A binder at this site has to cover exposed hydrocarbon while satisfying the polar side chains and backbone groups beside it, on a surface built from helices, strands and loops. The target is a DUF1922 domain-containing protein from a Candidatus Bathyarchaeota archaeon.

Target sequence: MYIIINCPTCGKIIMANTVNRTKTCPHCGAKIPVYGAKVLARSDSTQEALTIIQHLKQRENTDPSMITFKKFREKSR

Starting minibinder, 85 residues: SLKEAMEMAEFMAMNLSFLLDAMGVDENHEDEYYEAADEFGRESEAMIRKSGEFSDKDVDFIMRRYKRMAKKIIKEKIKAAKANS

Structure prediction before any mutation:
Amino acid sequence: MYIIINCPTCGKIIMANTVNRTKTCPHCGAKIPVYGAKVLARSDSTQEALTIIQHLKQRENTDPSMITFKKFREKSR
Amino acid sequence: SLKEAMEMAEFMAMNLSFLLDAMGVDENHEDEYYEAADEFGRESEAMIRKSGEFSDKDVDFIMRRYKRMAKKIIKEKIKAAKANS
Repeated sequence: MYIIINCPTCGKIIMANTVNRTKTCPHCGAKIPVYGAKVLARSDSTQEALTIIQHLKQRENTDPSMITFKKFREKSR
Repeated sequence: SLKEAMEMAEFMAMNLSFLLDAMGVDENHEDEYYEAADEFGRESEAMIRKSGEFSDKDVDFIMRRYKRMAKKIIKEKIKAAKANS
């Protein structure tokens, strides 16, 4: 199962696998205890987790939310 | 077409790279990243087949190419993580 959280040190959105006790933030290197983290979302699906993360990042940074295959093809041309 | 199949494989690889960046790649959990890539590939394959945009033969090509690129992406990210440790 995957959880999507904010890093308590840098605030960035990250994803952790709940089989691990700790998570190292890829942005700042902080070790985060998975058990005590504030969970923004949970998912057993990597596709769903990707979609959630893209959506949350859009709200933080006003970036485009999801890139569908059709959007990607148009951009590549 | 072959071009569209290659583009789809590249799109899947891009999405995997984004997912792995959010996970944060750690040299001590390499199996976890291969498992995530395999899971993402299976879910994506099912979506592509259901869409009807590609033949089963084209989907098989997409998946072979994705698996090759995913392995390379994971190895590169693990190598980068080792360089920072």

Every structure and binding outcome here is computed rather than measured. Each step makes replacements in the best binder so far, the incumbent, and is compared with it.

Step 1 combines F11W, F18L and A22L in the binder's first helix. Phe11 rests on target Thr68, Phe69 and Phe72, and Phe18 on Leu50, Ile53, Gln54 and Lys57. Ala22 touches target Ile53 and shares a backbone hydrogen bond with Met15. The variant is predicted to bind worse and has no reliable placement. Crowding at position 11 or 22 is one possible cause.

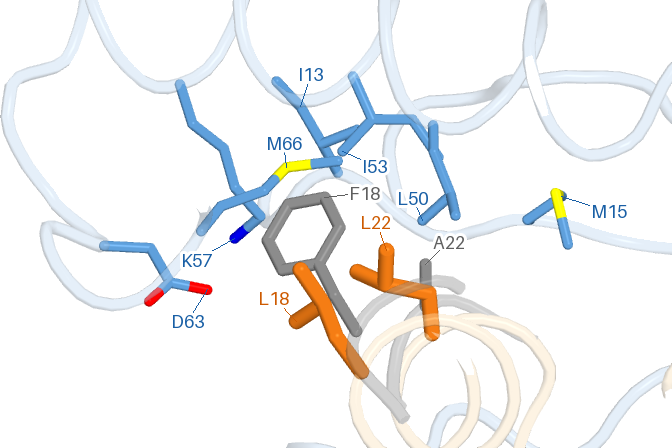
A22L and F18L near target Met15, Leu50 and Ile53, with old side chains gray, new ones orange and target residues blue. Only one of the repeated predictions is pictured each time, with dashes for its possible hydrogen bonds; the discussion ignores those that don't recur across predictions.

Step 2 makes M23S and E32L. Met23 lies against target Met15, its backbone bonding to Lys23, while Glu32 hydrogen-bonds to target Asn17 and Asn20. Predicted affinity is lower, and the binding geometry is uncertain. Serine offers little nonpolar surface and leucine's side chain cannot hydrogen-bond, so either could be responsible.

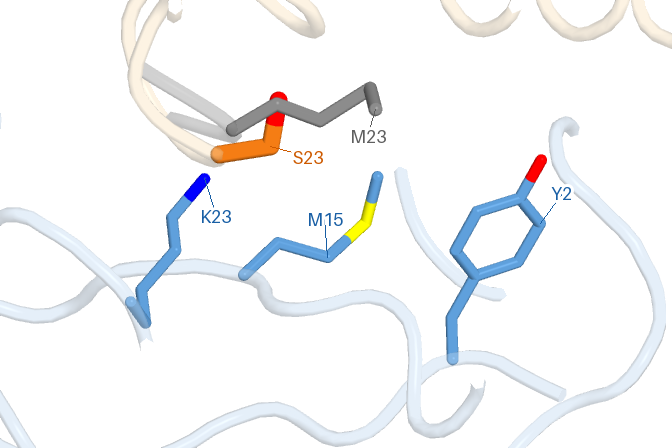
M23S, overlaid on the earlier design's pose, with target Tyr2, Met15 and Lys23.

Step 3 pairs N15F, where Asn15 contacts target Leu50, with E32N at the glutamate bonded to target Asn17 and Asn20. This design is predicted to bind worse. No dependable pose emerges, but the ring may be too bulky or the asparagine too short.

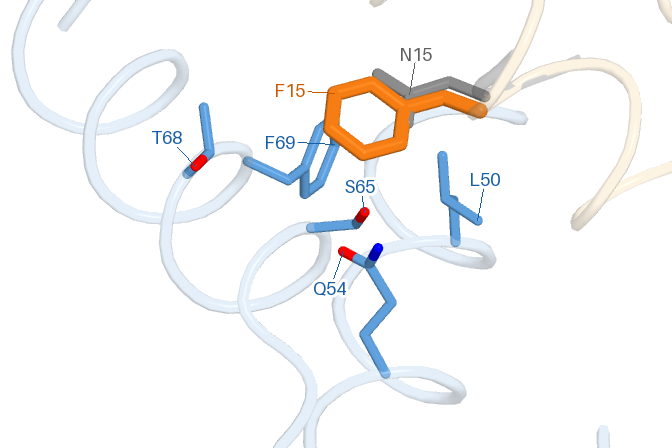
N15F with target Leu50, Gln54 and Phe69.

Step 4 introduces E39L and E43L in the second helix. Glu39 hydrogen-bonds to target Tyr2 and touches Thr46; Glu43 bonds to Ser45, Thr46 and the backbone of Thr46 and Gln47. Predicted affinity falls, with no settled pose. Leucines would probably leave these polar target groups without partners.

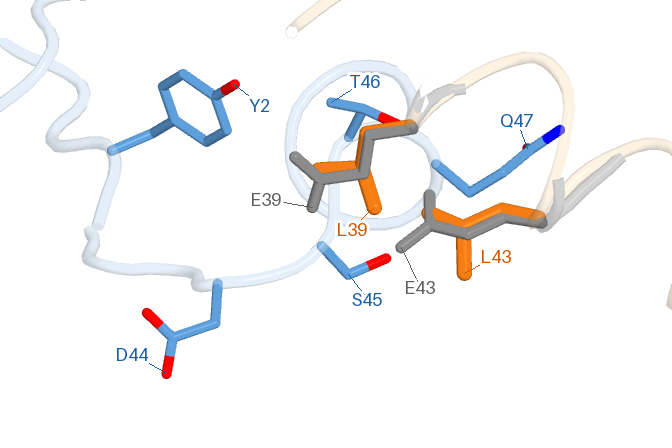
E43L and E39L, superimposed on the earlier design's pose, with target Tyr2, Ser45, Thr46 and Gln47.

In step 5, E4N alters a glutamate grazing target Arg73 and Arg77, and E43S alters the one bonded around Ser45 to Gln47. The pair is predicted to bind worse and cannot be placed with confidence. Serine, though polar, plausibly lacks the reach and charge to maintain that network.

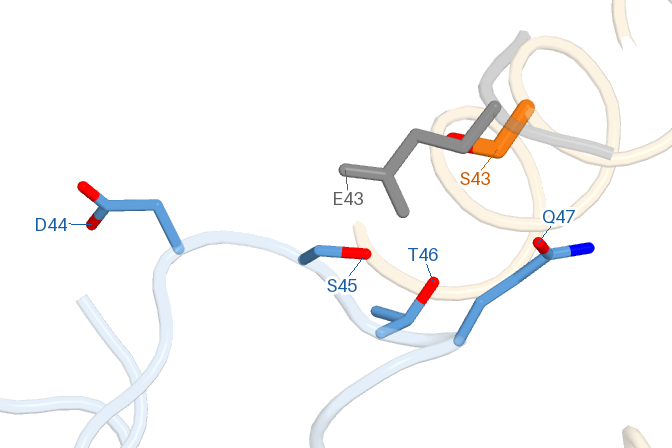
E43S with target Ser45, Thr46 and Gln47.

Step 6 tests F18W and G24R. Phe18 leans on the target helix bearing Leu50 and Ile53, and loop residue Gly24 bonds through its backbone to target Lys23. Predicted affinity is lower, and the complex is poorly defined. Tryptophan may fit badly, or arginine may strain the loop and repel the lysine.

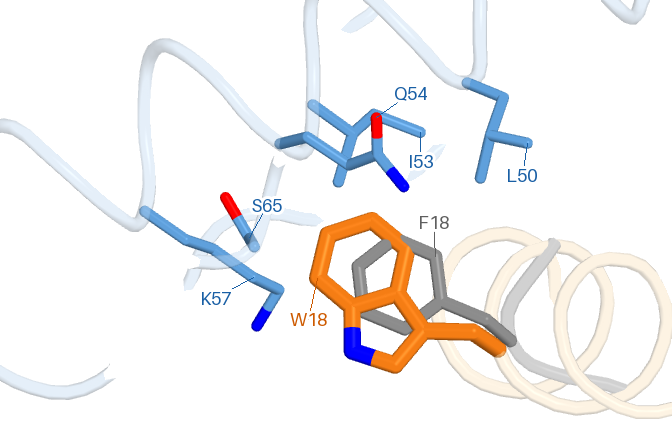
F18W with target Leu50, Ile53, Gln54 and Lys57.

Step 7 makes M8V and F40L. Met8 touches target Phe69, while Phe40 covers Thr46, Gln47 and Leu50 and bonds to Thr46 through its backbone. The variant is predicted to bind worse, without a trustworthy pose. Both side chains shrink, so lost packing is possible, though neither can be singled out.

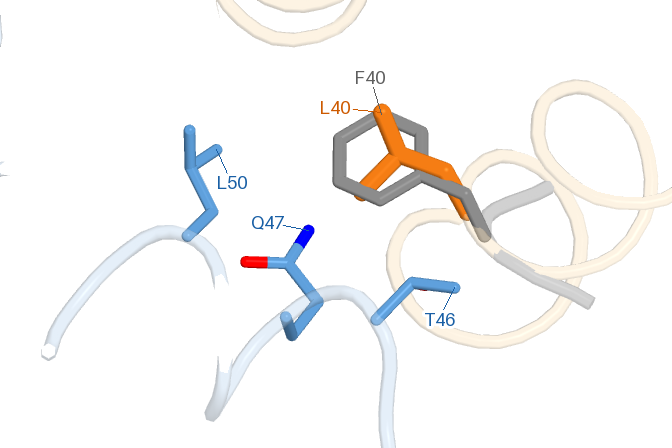
F40L with target Thr46, Gln47 and Leu50.

Step 8 applies D21E and D26T to aspartates that merely brush target Pro26 and Thr24, respectively. Predicted affinity drops, and the docking is uncertain. Such marginal contacts do not explain the result.

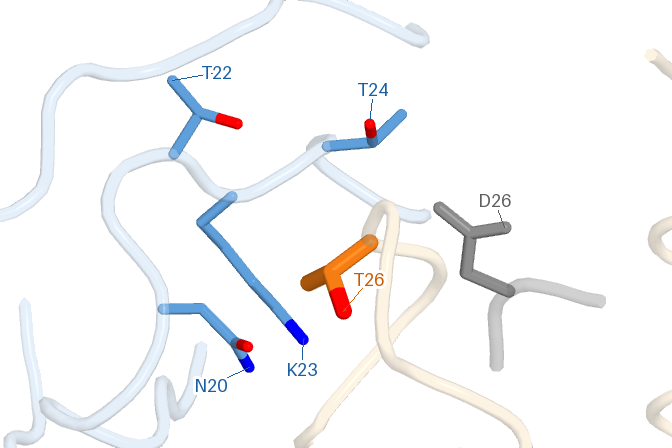
D26T, mapped onto the earlier design's pose, with target Asn20, Lys23 and Thr24.

Step 9 combines E4F and E39Q. Glu4 skims target Arg73 and Arg77, and Glu39 bonds to Tyr2 beside Thr46. The design is predicted to bind better and becomes the incumbent. Phe4 meets target Ser76, while Gln39 stays against Thr46 and now bonds to the backbone of Asp44. An amide can donate a hydrogen bond where a carboxylate cannot, which may help, although Phe4 could also contribute.

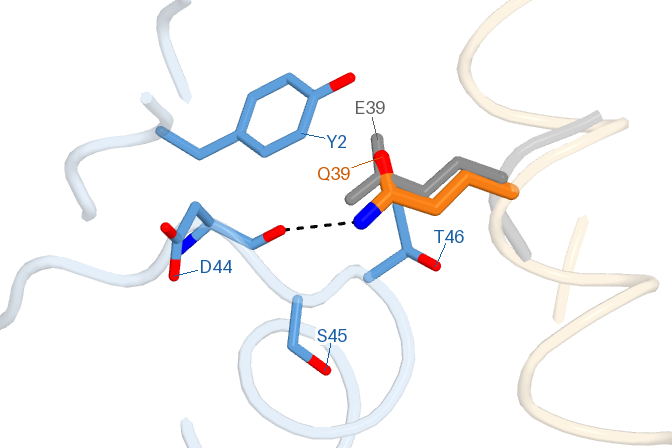
E39Q with target Tyr2, Asp44 and Thr46.

Step 10 brings M6E, F18R and A36M. Met6 has no persistent target contact, Phe18 lies along target Leu50, Ile53, Gln54 and Lys57, and Ala36 only grazes Tyr2 and Thr46. Predicted affinity is higher, and all three are carried forward. Glu6 remains off the interface, Arg18 contacts target Met66, and Met36 reaches Tyr2. Binder Met23 also gains target Tyr2 and Ala16, suggesting that fuller burial of the tyrosine contributes.

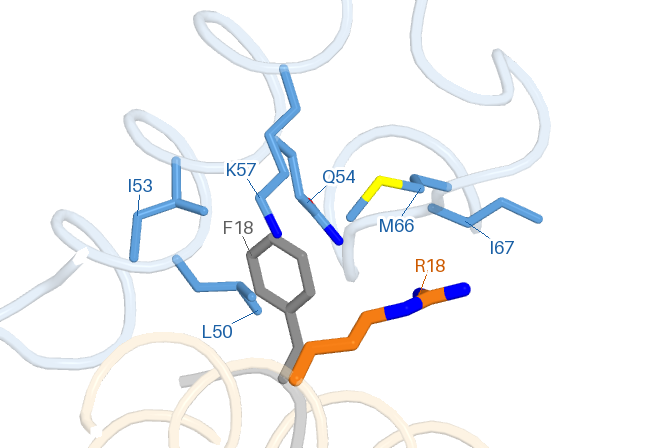
F18R with target Leu50, Ile53, Lys57 and Met66.

Step 11 pairs D21E, at the aspartate skirting target Pro26, with F40V, at the ring covering Thr46, Gln47 and Leu50. Predicted affinity is essentially unchanged, so the incumbent stays. Glu21 remains peripheral and Val40 packs against target Thr46 alone. The ring's wider coverage appears dispensable in this background.

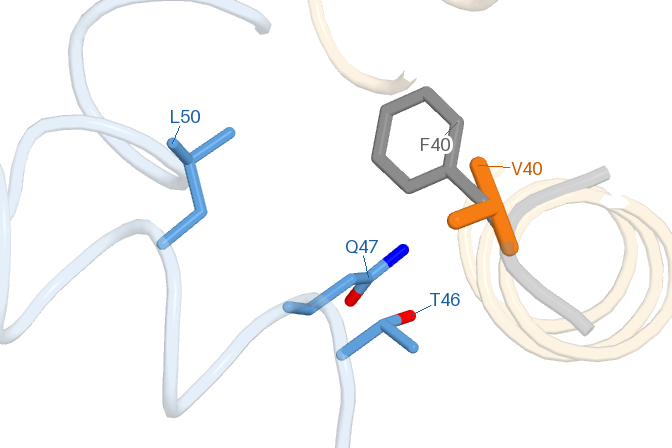
F40V with target Thr46, Gln47 and Leu50.

Step 12 makes A22V and E32R. Ala22 touches target Ile53 and pairs with the Met15 backbone, and Glu32 bonds to Asn20. The variant is predicted to bind worse. Val22 keeps those contacts and adds packing on target Met15, but Arg32 finds no lasting partner and binder Phe11 loses target Phe69. The missing hydrogen bond, or a shift forced by valine, may account for this.

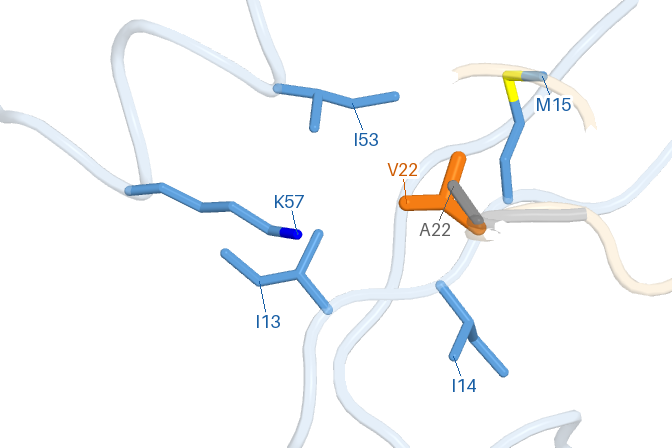
A22V with target Ile14, Met15 and Ile53.

Step 13 combines L19Y and A22L. Leu19 sits against target Met15 and Leu50, with Ala22 alongside at Met15 and Ile53. Predicted affinity is far lower, and no credible pose remains. Enlarging both probably overfills this patch and may disrupt the backbone pairing.

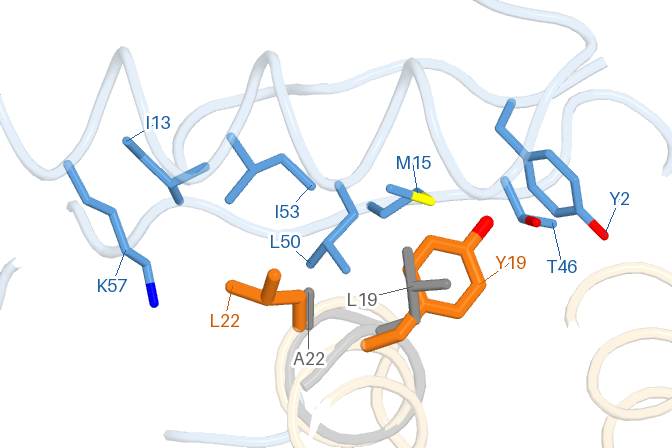
L19Y and A22L with target Met15, Leu50 and Ile53.

Step 14 introduces E7A and L16I, where neither old residue touches the target consistently. The design is predicted to bind better and becomes the incumbent. Ala7 just brushes target Phe72, and Ile16 makes no steady contact. Removing a charge near the ring might help, but the contacts explain little.

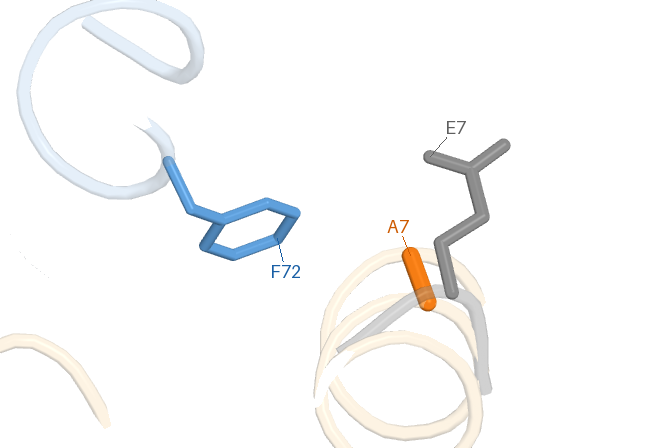
E7A with target Phe72.

Step 15 makes S17N, at a serine without a stable target contact, and E53R, at a loop glutamate resting on target Arg73. Predicted affinity rises, and both are kept. Binder Asn17 gains no partner, and Arg53 puts positive charge near target Arg73, normally an unfavorable arrangement. The contacts do not account for the gain.

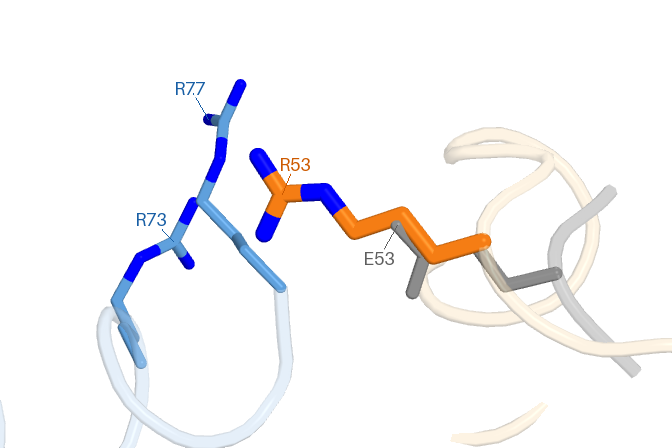
E53R with target Arg73 and Arg77.

Step 16 combines A7E, N15M and Q39E. Ala7 by now has no steady contact, Asn15 touches target Leu50, and Gln39 bonds to the Asp44 backbone beside Thr46. The variant is predicted to bind far worse. Glu7 grazes target Phe72, binder Met15 keeps Leu50, Glu39 bonds to Tyr2 instead of Asp44, and binder Glu43 adds packing on Gln47. Restoring both glutamates may undo earlier gains, though the methionine could share responsibility.

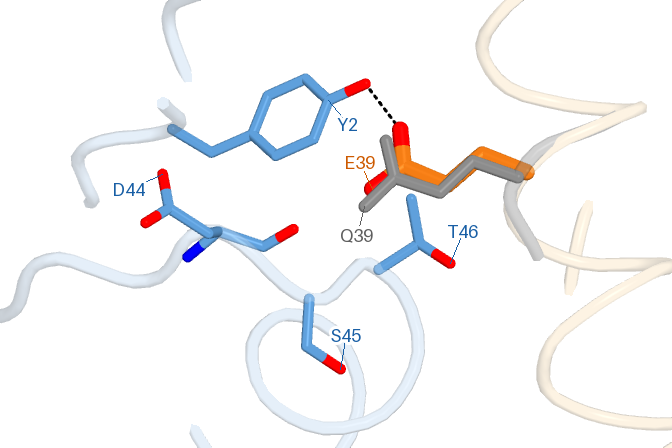
Q39E with target Tyr2, Asp44 and Thr46.

The best design overall comes from step 15 and carries E4F, M6E, E7A, L16I, S17N, F18R, A36M, E39Q and E53R. It is predicted to bind far better than the start, with a confidently modelled interface.

Final sequence: SLKFAEAMAEFMAMNINRLLDAMGVDENHEDEYYEMADQFGRESEAMIRKSGRFSDKDVDFIMRRYKRMAKKIIKEKIKAAKANS

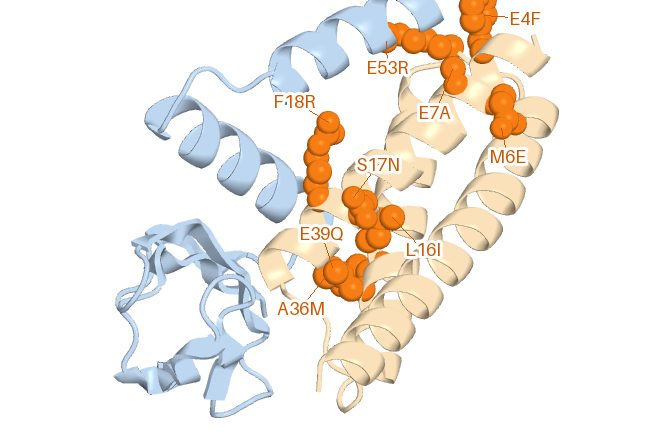
The final complex, with the target pale blue, the binder pale orange and side chains that differ from the start as orange spheres.

The predictions favor nonpolar coverage of the target's hydrophobic patches: binder Met8 and Phe11 over target Phe72, with Phe11 also on Phe69; binder Leu19 against target Met15 and Leu50; and binder Met23 and Met36 around target Tyr2. Position 22 appears to need a small side chain where its backbone pairs with target Met15. Position 40 packs on target Thr46 and accepts phenylalanine or valine, while position 18 need not be aromatic.

Around this core, the predictions favor matched hydrogen-bonding groups: binder Glu43 at target Ser45 to Gln47, binder Gln39 at the target Asp44 backbone, binder Ser44 at target Gln47, and binder His29 and Glu32 at target Asn20. They argue against extra bulk at binder positions 15, 19 and 22, replacing Glu32 or Glu43, and restoring glutamate at 7 and 39. Because every replacement comes with others, these single-position preferences remain inferences.